The target is a beta-1,6-N-acetylglucosaminyltransferase sequence from Klebsiella pneumoniae: MKKIFCITCHKISNALSITVEYLSSFSENTILIHVDKKSKIEGFYNLLHFNKDNVVFIPDRIDVTWGTYSQIQASLNLFNKALEYDFDYLFYCQEMISHAYQMNKLMCN

The starting design is a 77-residue minibinder: MDEEEEEEEERREYFRMLEIILIALAQVLFQMIREGIISKSRARRILKSASKKIEEYARNPIDPESLRKELAEILHR

The predicted pose of the binder on its target:
Amino acid sequence: MKKIFCITCHKISNALSITVEYLSSFSENTILIHVDKKSKIEGFYNLLHFNKDNVVFIPDRIDVTWGTYSQIQASLNLFNKALEYDFDYLFYCQEMISHAYQMNKLMCN
Amino acid sequence: MDEEEEEEEERREYFRMLEIILIALAQVLFQMIREGIISKSRARRILKSASKKIEEYARNPIDPESLRKELAEILHR
Repeated sequence: MKKIFCITCHKISNALSITVEYLSSFSENTILIHVDKKSKIEGFYNLLHFNKDNVVFIPDRIDVTWGTYSQIQASLNLFNKALEYDFDYLFYCQEMISHAYQMNKLMCN
Repeated sequence: MDEEEEEEEERREYFRMLEIILIALAQVLFQMIREGIISKSRARRILKSASKKIEEYARNPIDPESLRKELAEILHR
């Protein structure tokens, strides 16, 4: 069963790294990653296994500002890239921060 | 909660609603591709049309009830 995971992020976190490592360990999975344009991409390459065949970084990165169309444009770019692949299920994941606990979580739908 | 925080929360909620509409549409389109109902190229054209409409609502906000009604129509198809 082929699955695509569409991930948006702006910062490296343990949650992001662990999740991408786990999901990419299944060869039938494809991991599409949009890194906010504000972020330096080189750190993400090293920690998110960009050299795996099934981990793909979206080259057209959006400078995302919450409460603007830019958050929606980033999702559109991910979905348009996903259409290049053959898959049975697509999951949309975004990194969440709990203010009460200052923890990063990756939430997939 | 002061007035500035309430307005910012309302703005975040409005854009979250727009994002939910896009995600819901995309998931429906992907399911239709899986079932052979539409092609990938047709799905891409539908996404493009929807994104233009969503961009219009982002620049020219409509009242929340009108947006909720449009979301309900999308989800009931």

The site on the target centres on a helical surface bearing Tyr69, Ile72, Leu76, Phe79 and Leu83. It is bordered by the loop from Trp66 to Thr68, the loop from Tyr85 to Asp88, and strand residues including Leu90, Tyr92 and Gln94. The binder meets this site with two helices, and all changes are made in the binder. Every structure and outcome described here is a computational prediction, and none has been measured. Each variant is built from, and compared with, the best design so far, called the incumbent.

The first variant changes leucine 47 to histidine in the second helix, where the leucine grazes the target's Phe79, Asn80 and Leu83. Predicted engagement with the target fades sharply. No reliable bound arrangement emerges, perhaps because a polar ring is poorly tolerated beside this largely hydrophobic patch.

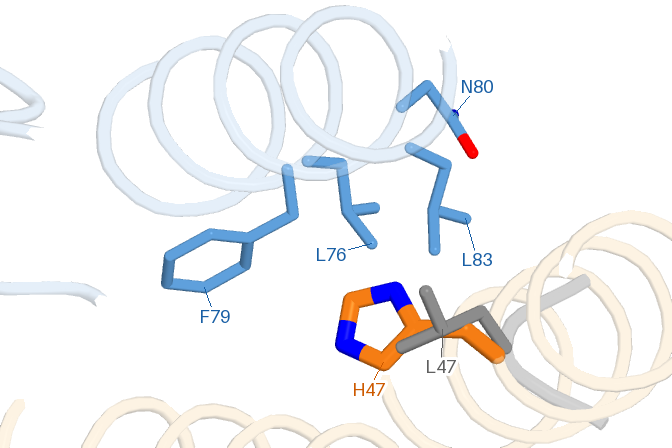
Leucine 47 to histidine, overlaid on the incumbent's pose, with the old side chain in gray, the new in orange, and target Leu76, Phe79, Asn80 and Leu83 in blue. Throughout, dashed lines are the polar contacts of just the one model drawn; only those that persist from model to model count as bonds in the text.

In the first helix, phenylalanine 15 to serine is paired with leucine 22 to isoleucine. Phe15 rests on the target's Gly67, Thr68 and Tyr69, and Leu22 on its Leu76 and Phe79. One would expect this variant to bind far more weakly than the incumbent. It cannot be placed with confidence. Lost hydrophobic packing is a plausible cause, though the two changes cannot be separated.

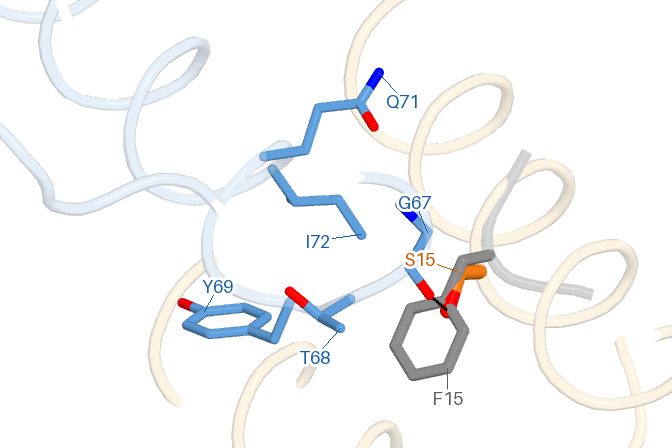
Phenylalanine 15 to serine, near target Gly67, Thr68 and Tyr69.

Alanine 26 to tryptophan replaces a first-helix methyl group that sits against the target's Phe79. The change reduces predicted binding and leaves the binder's position uncertain. The helix probably approaches too closely here to accommodate an indole ring.

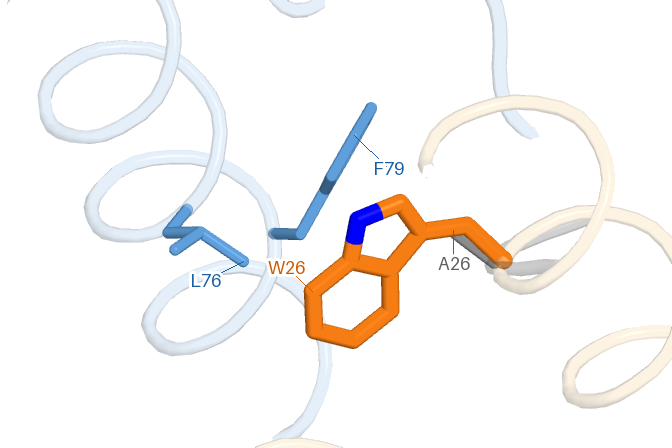
Alanine 26 to tryptophan, with target Leu76 and Phe79.

Phenylalanine 15 to tyrosine adds a hydroxyl to the ring lying on the target's Gly67, Thr68 and Tyr69. The binder is now predicted to bind less readily. There is no dependable complex to inspect, but the added length or polarity may fit badly against the loop.

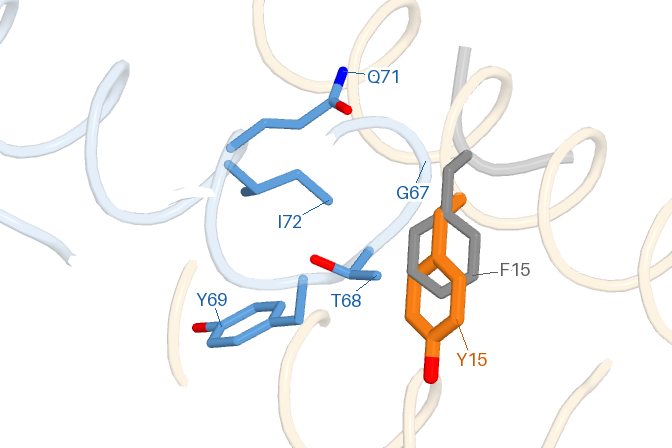
Phenylalanine 15 to tyrosine, beside target Gly67, Thr68 and Tyr69.

Leucine 22 to phenylalanine alters the side chain facing the target's Leu76 and Phe79. Predicted engagement intensifies greatly, and this variant becomes the incumbent. Phe22 keeps those contacts and also reaches the target's Ile72 and Ser75, suggesting that a broad ring covers this helical face more fully. Elsewhere, binder Glu19 gains a hydrogen bond to target Gln94, while binder Leu18 and Ser51 cease to pack against target Ile72 and Leu76, respectively.

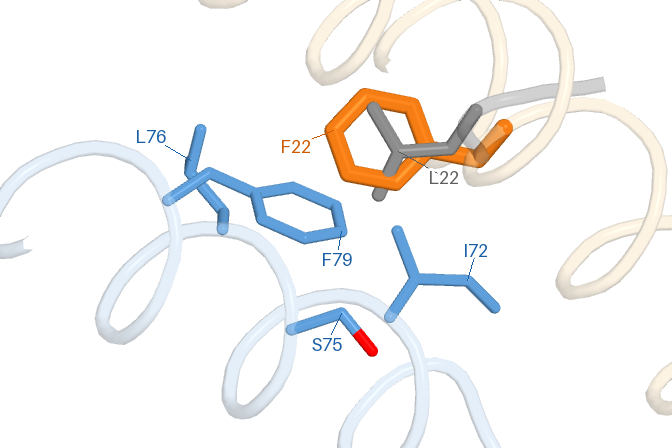
Leucine 22 to phenylalanine, with target Ile72, Ser75, Leu76 and Phe79.

Glutamate 19 to alanine replaces a first-helix residue that hydrogen bonds to the target's Gln71, Tyr92 and Gln94. Much weaker binding is expected. Ala19 only brushes target Ile72, and the likely cost is that a methyl group offers nothing to these polar partners.

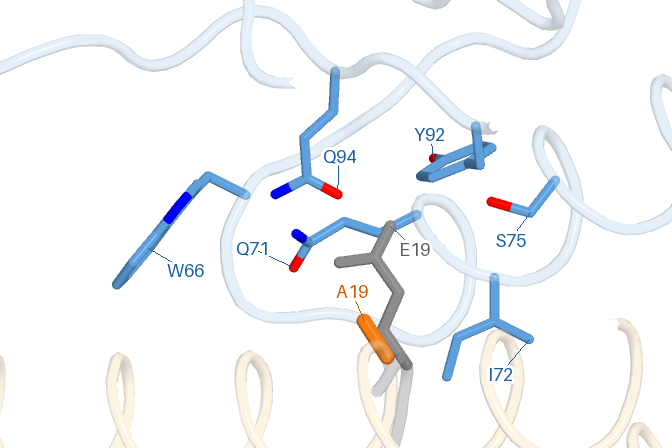
Glutamate 19 to alanine, among target Gln71, Ile72, Tyr92 and Gln94.

The next variant combines arginine 12 to aspartate with lysine 40 to arginine. Arg12, in the first helix, lightly contacts target Gly67. Lys40, in the second, hydrogen bonds to the target's backbone at Leu83 and Tyr85, leans on Leu83 and forms a salt bridge with Asp86. Together the changes reduce computed binding. Asp12 skims target Trp66 and Gly67, while Arg40 retains the polar interactions but not the packing on Leu83. Either that loss or the charge reversal at position 12 could be responsible.

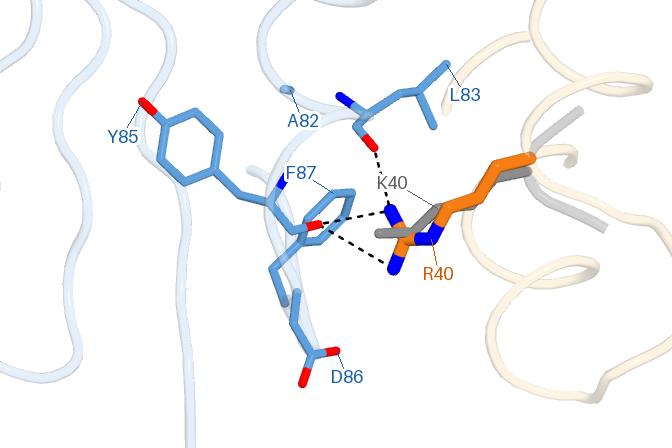
Lysine 40 to arginine, with target Leu83, Tyr85 and Asp86.

Phenylalanine 15 to valine puts a small branched side chain in place of the ring on the target's Gly67, Thr68 and Tyr69. The binder is now predicted to bind more readily, and Val15 joins Phe22 in the incumbent. Valine keeps Gly67 and Thr68 but gives up Tyr69, and binder Arg34 loses its packing on target Tyr89. These contacts do not explain the gain, although a compact nonpolar group may sit more comfortably against the loop.

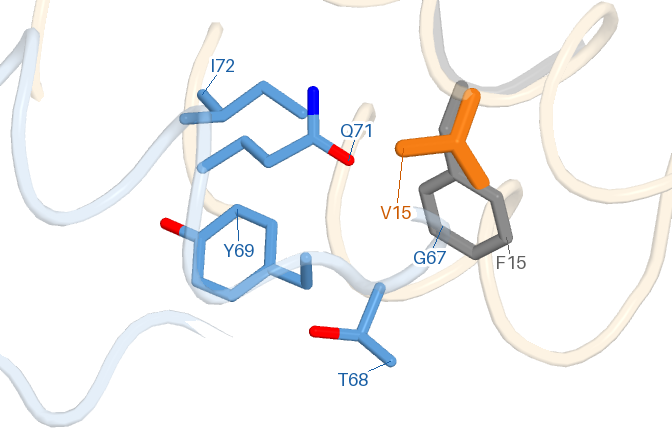
Phenylalanine 15 to valine, near target Gly67, Thr68 and Tyr69.

Glutamine 27 to valine changes a first-helix residue that hydrogen bonds to the backbone of target Leu90. Modelled engagement falls steeply. Val27 makes no lasting contact, and the binder also loses the interactions of its Arg12, Glu19 and Phe22 with target Trp66, Tyr92 and Ser75, respectively. The glutamine amide may tether the helix to the strand, which a valine side chain cannot do.

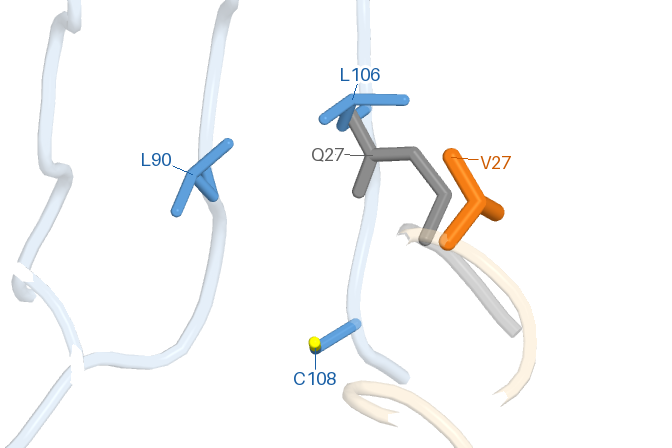
Glutamine 27 to valine, with target Leu90, Leu106 and Cys108.

Glutamate 19 to asparagine comes together with isoleucine 33 to valine, both in the first helix. Glu19 bonds to the target's Gln71, Tyr92 and Gln94 and rests on its Ile72, while Ile33 just reaches its Leu83. One would expect this variant to bind far more weakly. Asn19 stays on Ile72 but bonds to target Ser75 instead, and Val33 has no consistent contact. Binder Arg12 and Ile54 also lose their packing on target Trp66 and Tyr69. The shorter reach at position 19 may matter in this background, but neither change is isolated.

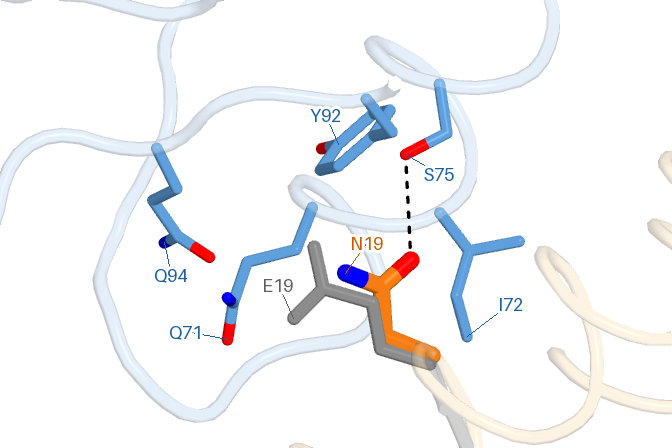
Glutamate 19 to asparagine, among target Gln71, Ser75, Tyr92 and Gln94.

Arginine 12 to isoleucine is paired with glutamate 55 to arginine. In the incumbent, Arg12 lies against target Trp66 and Gly67, and Glu55, in the second helix, against target Tyr69. The pair boosts predicted binding, and both changes are carried forward. Ile12 keeps only Gly67, and Arg55 remains on Tyr69. Binder Arg34 regains target Tyr89, while binder Glu19 loses its bond to target Tyr92. The contacts offer no clear explanation, and neither change can take the credit alone.

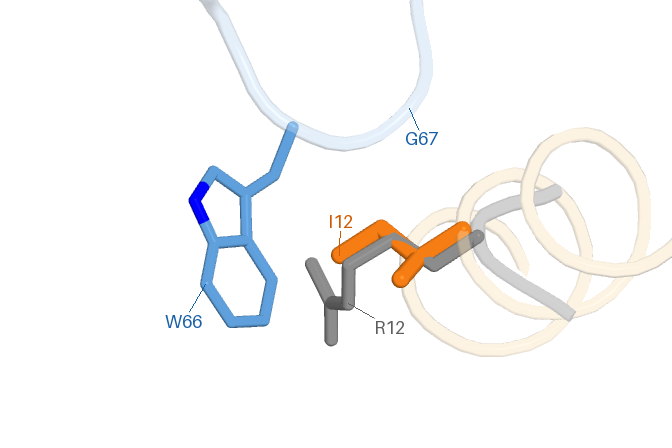
Arginine 12 to isoleucine, beside target Trp66 and Gly67.

Valine 15 to glutamine revisits the residue against the target's Gly67 and Thr68. The binder is now predicted to bind much less readily. Gln15 touches the same residues, but binder Ile23 and Ile54 lose their packing on target Phe79 and Ile72. A longer, polar side chain may unsettle the wider interface, consistent with a preference for a compact nonpolar residue here.

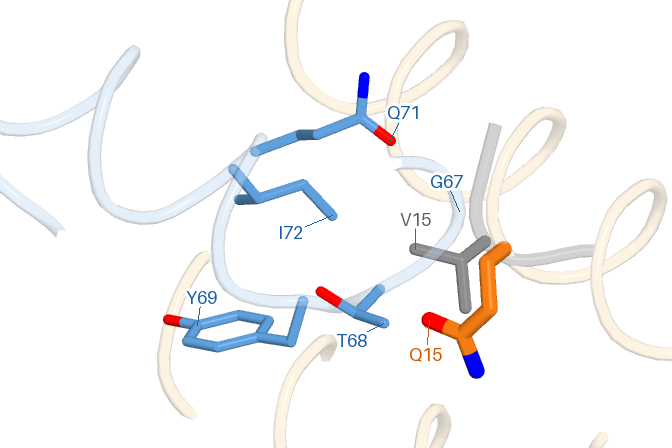
Valine 15 to glutamine, near target Gly67, Thr68 and Tyr69.

Isoleucine 33 to phenylalanine enlarges a residue in marginal contact with target Leu83. Predicted engagement fades markedly. Both Phe33 and binder Ala43 now pack against Leu83, but binder Arg34 leaves target Tyr89 and binder Lys40 loses its bond to the backbone of target Tyr85. The ring seems to gain its contact at the expense of its neighbours.

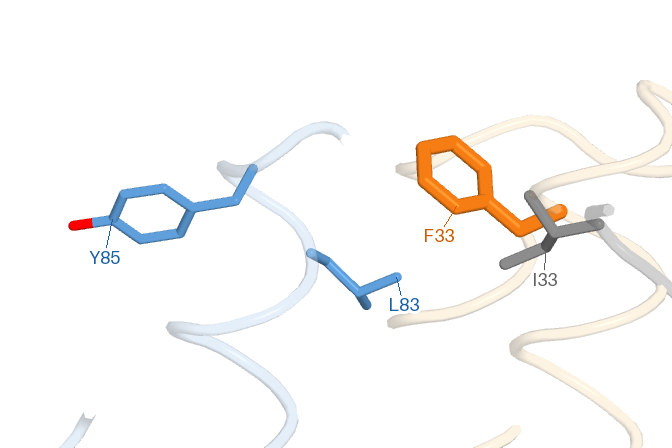
Isoleucine 33 to phenylalanine, with target Leu83 and Tyr85.

Leucine 18 to tyrosine, in the first helix, accompanies leucine 47 to arginine. Leu18 grazes the target's Ile72, and Leu47 its Leu76, Phe79 and Leu83. Far weaker binding is expected than for the incumbent, and the complex is no longer well defined. As with histidine, a polar group at position 47 may be unwelcome beside the hydrophobic patch, although Tyr18 could also contribute.

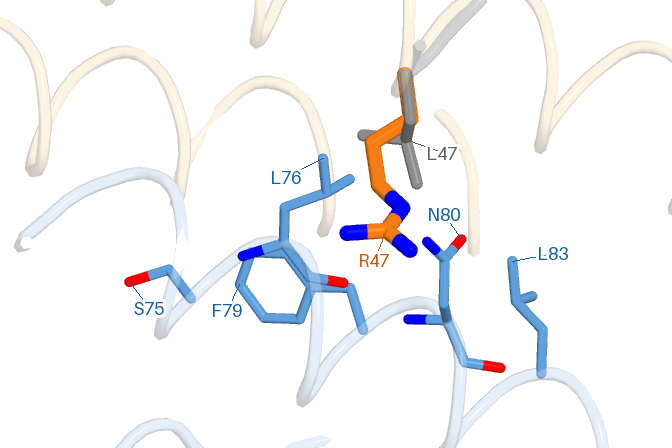
Leucine 47 to arginine, overlaid on the incumbent's pose, with target Leu76, Phe79, Asn80 and Leu83.

Glutamate 19 to asparagine and isoleucine 33 to valine are then applied to the incumbent that carries Ile12 and Arg55. Here Glu19 bonds to target Gln71 and Gln94 and rests on Ile72, while Ile33 still brushes target Leu83. This time the pair leaves predicted binding about the same, and the incumbent stands. Asn19 again contacts Ile72 and bonds to target Ser75, and Val33 has no stable partner. Binder Val15 gains packing on target Gln71 and binder Ser51 a bond to target Tyr69, while binder Arg34 loses target Tyr89. The new contacts may compensate, or Glu19 may have had less to lose with its bond to target Tyr92 already gone.

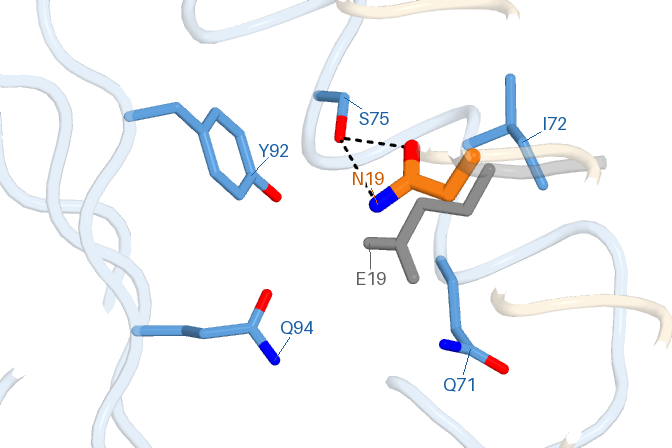
Glutamate 19 to asparagine, with target Gln71, Ile72, Ser75 and Gln94.

Phenylalanine 22 to isoleucine replaces the ring spanning the target's Ile72, Ser75, Leu76 and Phe79. The binder is now modelled to bind far less readily. Ile22 only skims Ile72 and Leu76, and binder Arg34 loses target Tyr89. Binder Val15 gains packing on target Gln71 and Ile72, and binder Glu19 a bond to target Ser75, but these apparently cannot replace the ring's coverage.

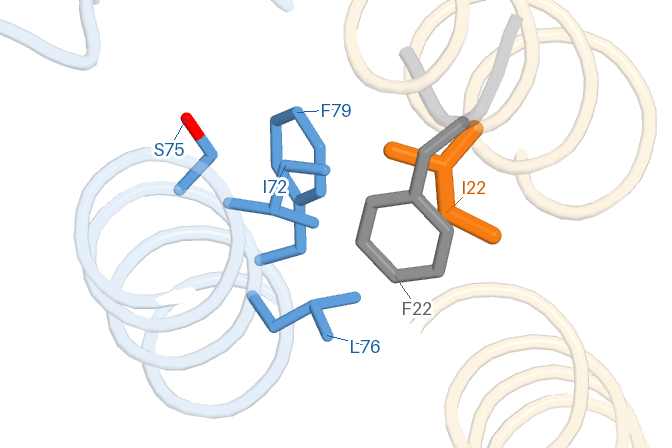
Phenylalanine 22 to isoleucine, with target Ile72, Ser75, Leu76 and Phe79.

The best design overall carries Ile12, Val15, Phe22 and Arg55. Its interface is modelled with confidence, and it is predicted to bind far better than the starting design. Its sequence is: MDEEEEEEEERIEYVRMLEIIFIALAQVLFQMIREGIISKSRARRILKSASKKIREYARNPIDPESLRKELAEILHR

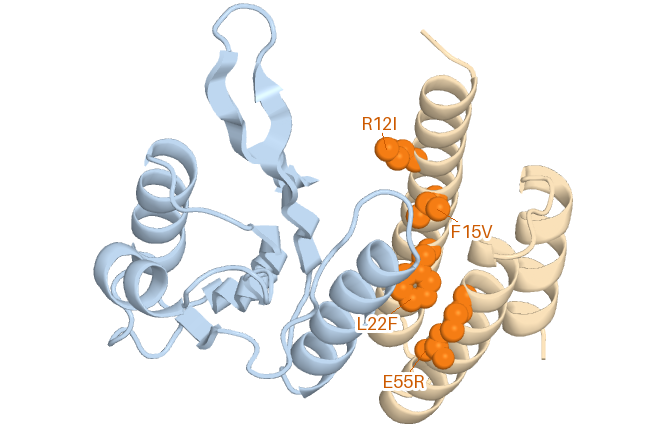
The final complex, with the target in pale blue, the binder in pale orange, and side chains that differ from the start as orange spheres.

The predictions favour a binder that covers the target's hydrophobic face from Ile72 to Leu83. The clearest preference is for phenylalanine at binder position 22, accompanied by a small residue at 26 and a compact nonpolar one at 15. Binder Ile23 and Phe30 extend this surface, and Arg34 and Arg44 bond to the target's backbone, though none of these is varied. Among the binder's polar contacts, the predictions favour glutamine at 27 and a hydrogen-bonding side chain at 19, where glutamate is more dependable than asparagine. Lys40 is retained opposite target Asp86, and Ile12 and Arg55 are supported only as a pair. The predictions argue against bulky rings at binder positions 26 and 33, polar residues at 15 and 47, isoleucine at 22, and side chains unable to hydrogen bond at 19 and 27.